# Mutating a nanobody against a barstar domain protein

The target is a barstar (barnase inhibitor) domain-containing protein from Actinomycetes.

Target sequence: MDEVIEVLRREFEAEEGSFLLRLRGDLEWDRTAFSRLERAMRTACECSQGSEKLDRWLAEGFYEIATWVPVWTSHPNFPRPTPAAYYEDCTERISDLAGWFFRGWHNYGEGYQWSDV

Starting nanobody, numbered sequentially along the chain: QVQLVESGGGLVQPGGSLRLSCAASGFPSRLFGPGYMGWFRQAPGQGLEAVAAINVWRGTTYYADSVKGRFTISRDNSKNTLYLQMNSLRAEDTAVYYCAALYPGIEPLSPDYDYWGQGTLVTVSS

The two are predicted to dock like this:
């Protein structure tokens, strides 16, 4: 959990190597950085299961990622990753993870195994 | 509402200096601000001309050839303020100067910016 929190903190502050810095500063969808971010978000959801409380900074980060990554990358001139299906799966995944984080549950059922994107 | 408010324009003699400021506010996201901010200008009877731009996240700067070496763009992240330091001013620098923000995008000196200020007049005259 502490390692996951540090990954998310570095990501939400757009530190060097983060998906957010590569996306916004270099206009590049870094697949390795995305996978690292997605796994950290997923683990944070798992670790928060059953909790009645959310840390505000985590909630802000999940909201910002789920809301603004799709908006930011939808610009006609942004070089979205290929194939388009991969990109669409990624944006659906972060939306699903944000929903899980905020609600404490997801629509895929108990015991669902999340594959890598 | 996104607001960009320029200040610092005025009358200056050739060879003089001015510093323009642009106070930015109202962006809807704390983590996702504009990709670029820039300065554009329009002289009387002329089209809009890019002057300088800065990548908000990396700090990389871009300049029109006509101002390289004389103008410097910078940004104070803590105040969300964009600056244009204009040195060695010439009569042909006389224009209304606009602050602009490009939310997502890849062409820092293209006029296709998303948000625009009202402009500030710079007059370079004896």

All structures and binding outcomes here are computed predictions, not measurements.

## F32V and G105Y

Problem: Would this mutant be predicted to bind better or worse than the starting baseline?

Solution: Neither; about the same, so the baseline stays. Binder Phe32 touches target Leu20, Arg24, Glu64, Trp68, Val69 and Trp72, while valine keeps only the tryptophans. Binder Leu31 also loses its backbone hydrogen bonds. Tyr105 adds packing against target Leu27 and Phe78, which may compensate.

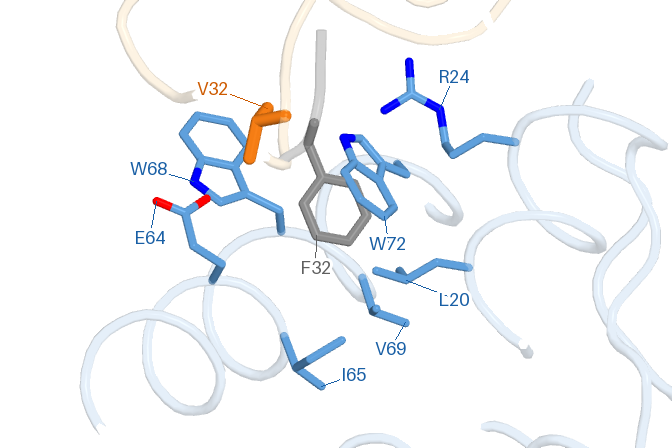
F32V, with the old side chain gray, the new one orange, and target residues including Trp68 and Trp72 blue. Dashes in these pictures mark polar contacts in a single prediction; the discussion ignores those that don't recur across predictions.

## W57E and R58F

Problem: Is this mutant a poorer predicted binder than the baseline?

Solution: Yes, poorer, and it is dropped. Binder Trp57 lies against target Arg24 and Gly25, and Arg58 forms salt bridges with target Glu16 and Asp26. The mutant cannot be placed reliably, but removing a positive charge and adding a negative one near these acids is plausibly costly.

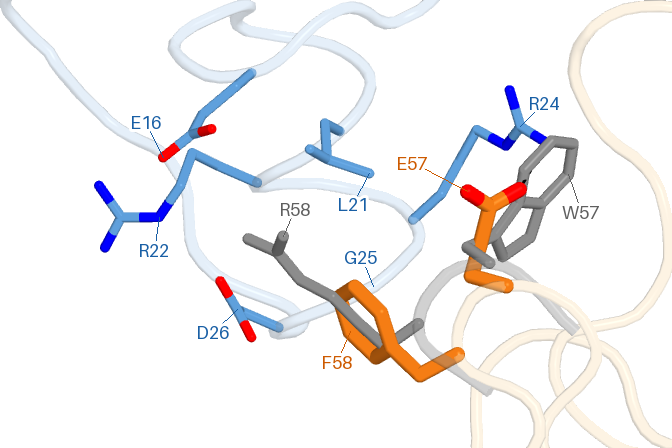
W57E and R58F near target Glu16, Arg24, Gly25 and Asp26.

## R30S and G105V

Problem: Are these mutations a help, a hindrance or neither for predicted binding?

Solution: A hindrance, so the baseline stands. Serine cannot reproduce binder Arg30's salt bridge to target Glu60, and valine adds bulk where Gly105 only grazes target Leu27. Without a trustworthy pose, the cause remains open.

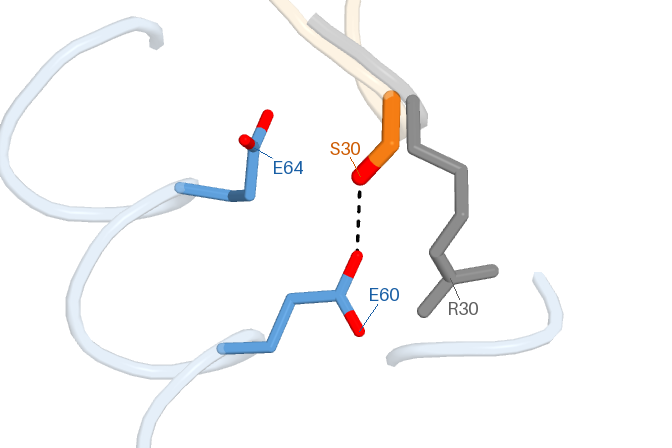
R30S beside target Glu60 and Glu64.

## P28T and R58W

Problem: Does this mutant enhance predicted binding?

Solution: No, it greatly reduces it and is discarded. Binder Pro28 rests on target Trp68 and may stiffen CDR1. Tryptophan cannot replace binder Arg58's salt bridges to target Glu16 and Asp26. Either loss could matter, though the new geometry is uncertain.

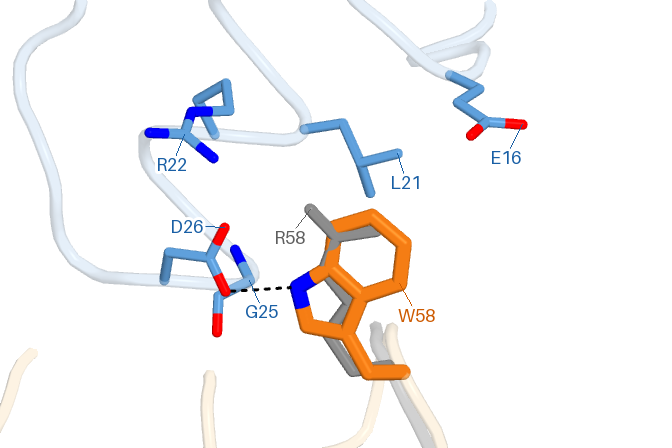
R58W near target Glu16, Leu21 and Asp26.

## N55S and G105W

Problem: Should we expect better or worse binding than the baseline's?

Solution: Worse is the prediction, and neither mutation is kept. Binder Asn55 hydrogen-bonds to the backbone of target Gly25. Serine may be too short for that bond, and tryptophan may crowd CDR3, but no dependable structure supports either inference.

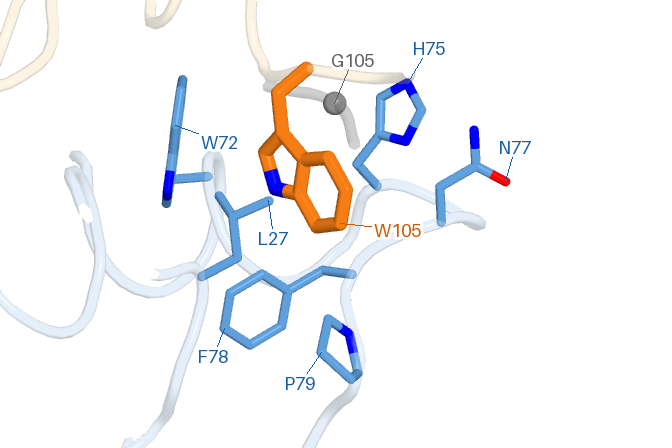
G105W with target Leu27, His75, Asn77 and Phe78.

## F32E and N55Y

Problem: Is this mutant modelled as a poorer binder than the baseline?

Solution: Yes, far poorer, so it is set aside. Its placement is unresolved. Glutamate puts a charge where binder Phe32 meets a largely hydrophobic target patch beside acidic Glu64, probably a harsher change than the earlier valine. Tyrosine at binder position 55 may also contribute.

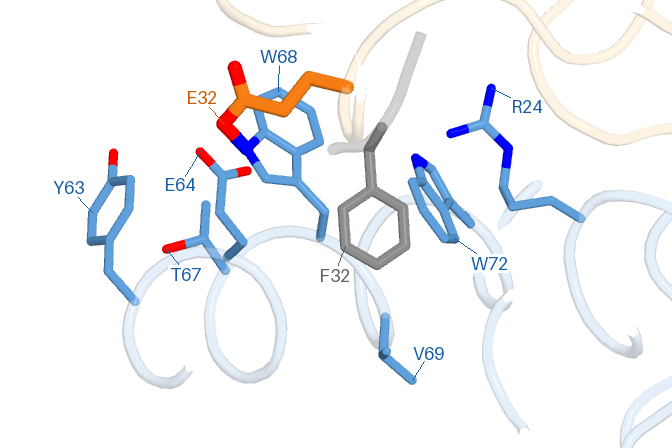
F32E among target Glu64, Trp68, Val69 and Trp72.

## L31M and G35L

Problem: What is the verdict on predicted binding: help, hindrance or neither?

Solution: A help, and this mutant becomes the baseline. Binder Met31 reaches target Phe12 and keeps the backbone hydrogen bond to Arg24, though not that to Glu64. Where binder Gly35 scarcely meets target Trp72, leucine contacts Gly25, Leu27 and Trp72. Added hydrophobic packing from either CDR1 mutation could explain the gain.

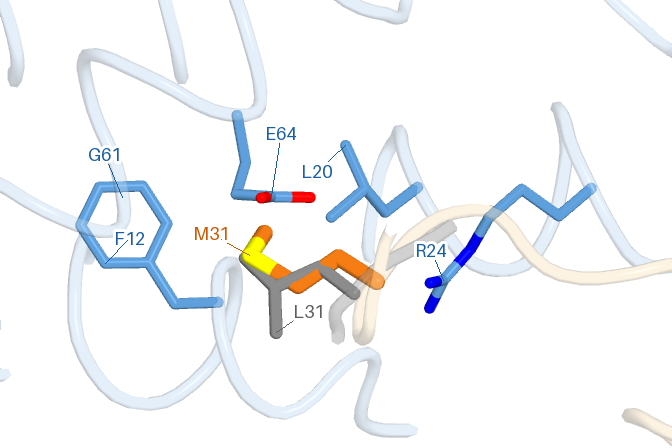
L31M near target Phe12, Arg24 and Glu64.

## M31L and R58K

Problem: Do these mutations enhance computed binding?

Solution: No, they reduce it, leaving the baseline unchanged. Binder Leu31 regains its backbone bond to target Glu64 but gives up Phe12. Binder Lys58 retains the salt bridge to target Asp26 while losing Glu16 and Leu21. Arginine's broader charged group may span the acids better.

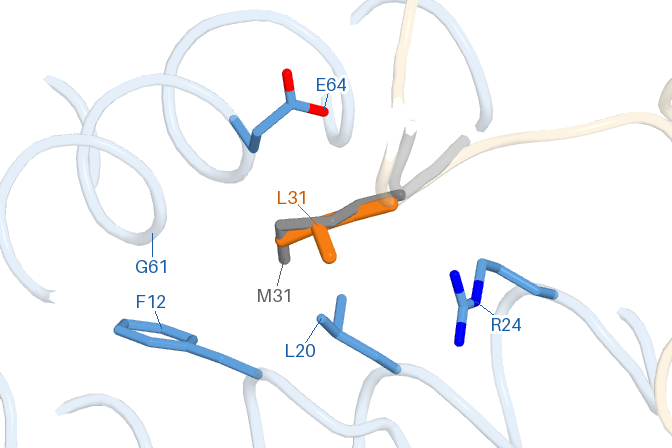
M31L beside target Phe12, Arg24 and Glu64.

## R58K and G105S

Problem: Would this mutant bind better or worse than the baseline?

Solution: It is predicted to bind worse and is dropped. Binder Lys58 again pairs with target Asp26 but misses Glu16. Ser105 settles against target Asn77, and binder Phe32 gains packing. The repeated decline suggests that lysine is the problem, without isolating it.

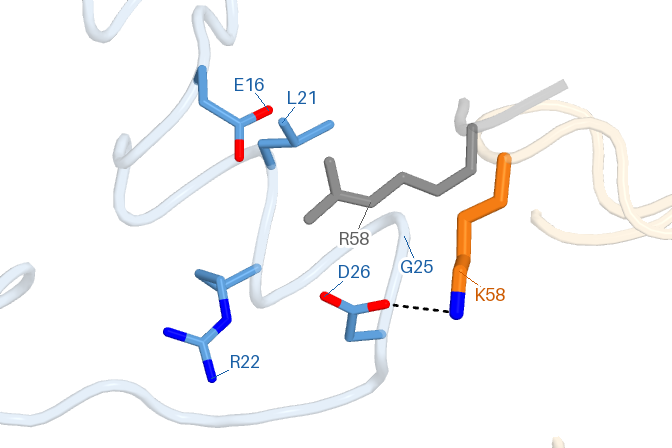
R58K with target Glu16, Gly25 and Asp26.

## N55Y and P104T

Problem: Is this mutant expected to bind more poorly than the baseline?

Solution: Yes, so the baseline holds. Binder Pro104 contacts target Leu27, Trp72, His75 and Asn77, and its backbone bonds to Asn77; threonine only skims the surface. Binder Tyr55 bonds to the target backbone at Arg24 and Gly25, but the pose shifts and binder Met31 loses its bond to target Arg24. The losses apparently outweigh the gains.

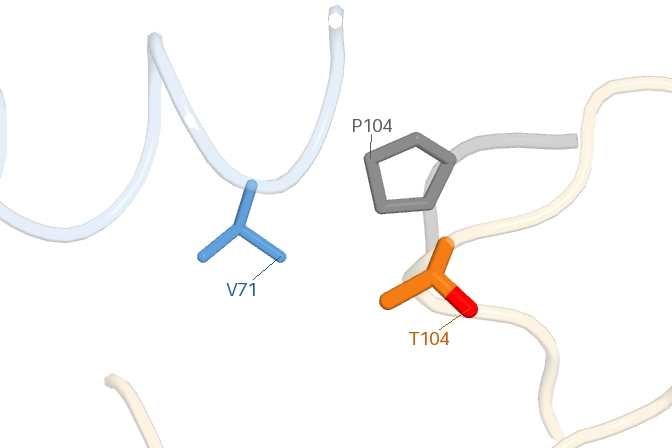
P104T near target Val71, with the old binder overlaid on the new pose.

## R30G and M31L

Problem: Do these mutations help predicted binding, hinder it or neither?

Solution: They hinder it and are not kept. Glycine removes binder Arg30's salt bridge to target Glu60 and may loosen CDR1. Binder Leu31 again trades contact with target Phe12 for a backbone bond to Glu64. Either change could be responsible.

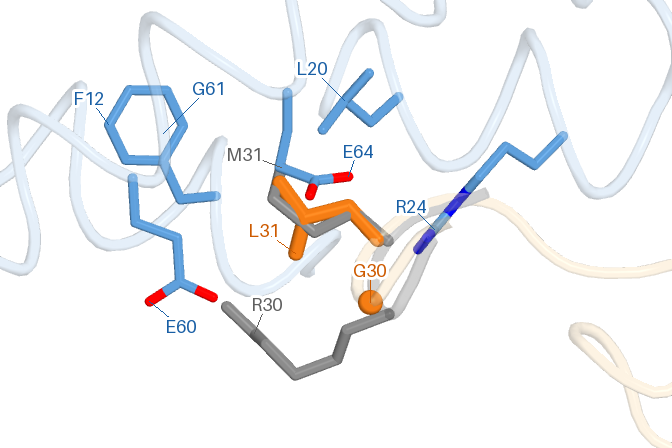
R30G and M31L near target Phe12, Glu60 and Glu64.

## S29D and M31R

Problem: Does this mutant strengthen modelled binding?

Solution: No, it weakens it, and the baseline remains. Binder Arg31 adds salt bridges to target Glu60 and Glu64 and a hydrogen bond to Phe12's backbone. However, binder Ser29's hydrogen bond to target Glu64 gives way to neighbouring negative charges. That repulsion may dominate, despite Asp29's new bond to target Trp68.

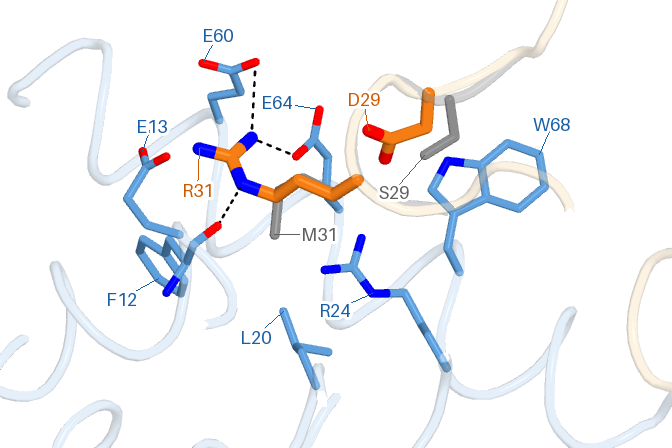
S29D and M31R with target Phe12, Glu60, Glu64 and Trp68.

## G33S and Y103F

Problem: Is predicted binding better or worse than the baseline's?

Solution: Better, and both mutations carry forward. Binder Gly33 merely brushes target Trp72, whereas Ser33's backbone hydrogen-bonds to target Arg24. Binder Phe103, lacking tyrosine's hydroxyl, extends its packing from target Trp72 to Arg24 and Val71. The pose shifts: binder Leu35 and Asn55 also engage target Arg24, while Met31 releases it. The benefit may come from this whole rearrangement.

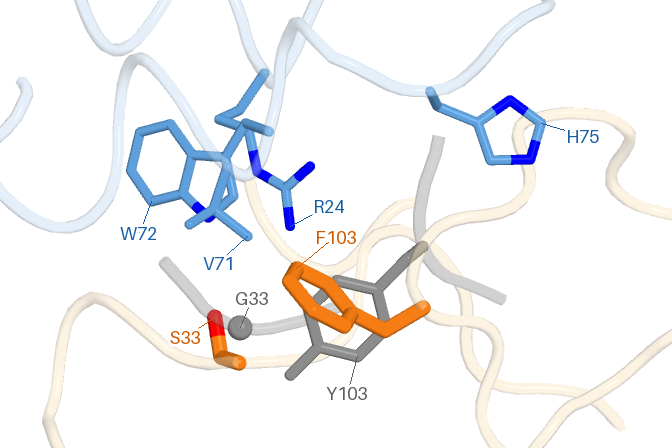
G33S and Y103F near target Arg24, Val71 and Trp72.

## R30H and P104V

Problem: Is this mutant a poorer predicted binder than the baseline?

Solution: No, a better one, and it becomes the baseline. Binder Arg30, which by now hydrogen-bonds to target Phe12's backbone, yields to a histidine that hardly reaches it. Binder Val104 sits more closely against target His75 than proline does, and Phe103 gains a backbone bond to target Arg24. Replacing rigid proline may let CDR3 fit better.

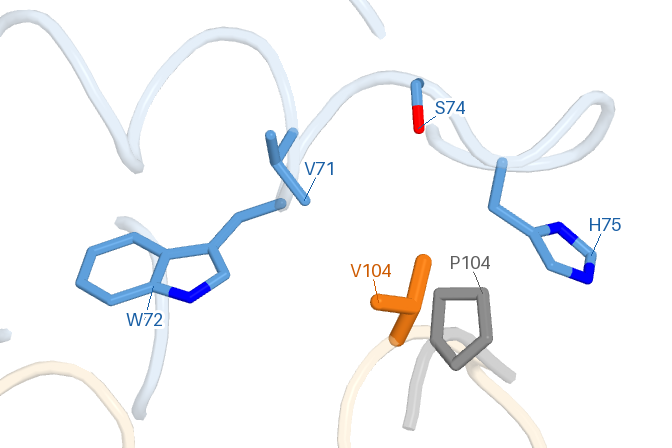
P104V beside target Trp72, Ser74 and His75.

## M31L and L35N

Problem: For predicted binding, is this pair a help, a hindrance or neither?

Solution: A hindrance, so it is discarded. Binder Leu31 matches methionine's contacts with target Leu20, Glu64 and Trp72. Polar Asn35 keeps target Arg24 but loses Leu27, making lost hydrophobic packing a plausible cause.

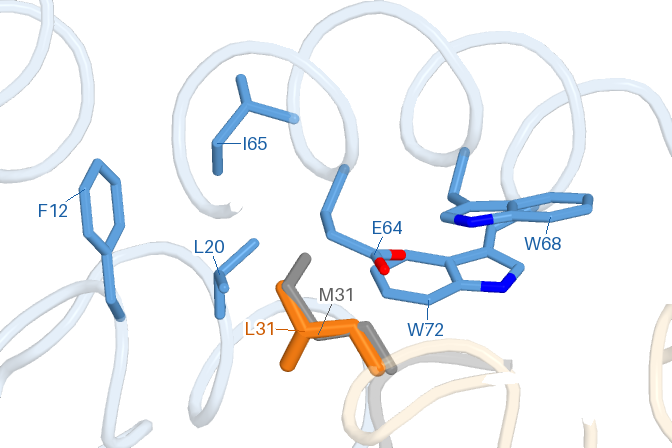
M31L among target Leu20, Glu64 and Trp72.

## S33N and F103I

Problem: Does this mutant enhance predicted binding?

Solution: No, it is essentially unaltered, and the baseline stays. Binder Asn33 and Ile103 both preserve the hydrogen bonds to target Arg24. These use the binder's backbone, which probably explains why different side chains are tolerated.

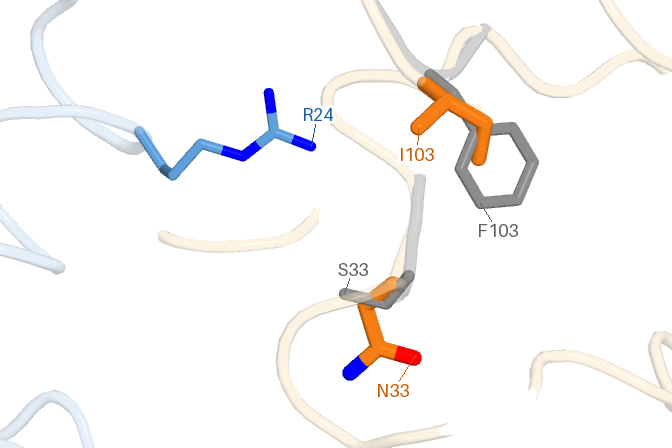
S33N and F103I around target Arg24.

## The design with R30H, L31M, G33S, G35L, Y103F and P104V

The best design, predicted to bind far better than the start, is: QVQLVESGGGLVQPGGSLRLSCAASGFPSHMFSPLYMGWFRQAPGQGLEAVAAINVWRGTTYYADSVKGRFTISRDNSKNTLYLQMNSLRAEDTAVYYCAALFVGIEPLSPDYDYWGQGTLVTVSS

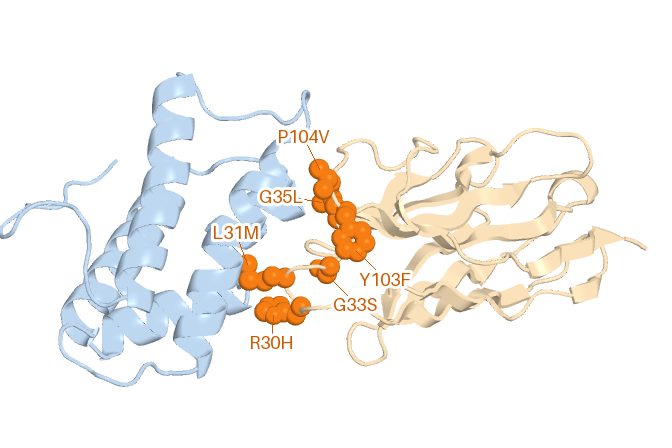
The final complex, with the target pale blue, the binder pale orange and side chains that differ from the start as orange spheres.

## What this target wants

The confidently modelled final interface centres on target Arg24, which bonds to the backbone of binder residues 33 and 103. Binder Asn55 holds the target backbone at Arg24 and Gly25.

Around this centre, the predictions favor hydrophobic binder side chains: Met31 against target Leu20 and Trp72, Phe32 against Trp68, Leu35 and Ile106 against Leu27, Trp57 against Arg24 and Trp72, and Val104 against His75. They also favor arginine at binder position 58, bridging target Glu16 and Asp26, and a neutral hydrogen-bond donor at 29, facing target Glu64.

Because the mutations come in pairs, individual preferences are inferences. On that basis, the predictions favor avoiding acids at binder positions 29, 32 and 57, a polar residue at 35, a return to leucine at 31, and replacement of Asn55 or Arg58.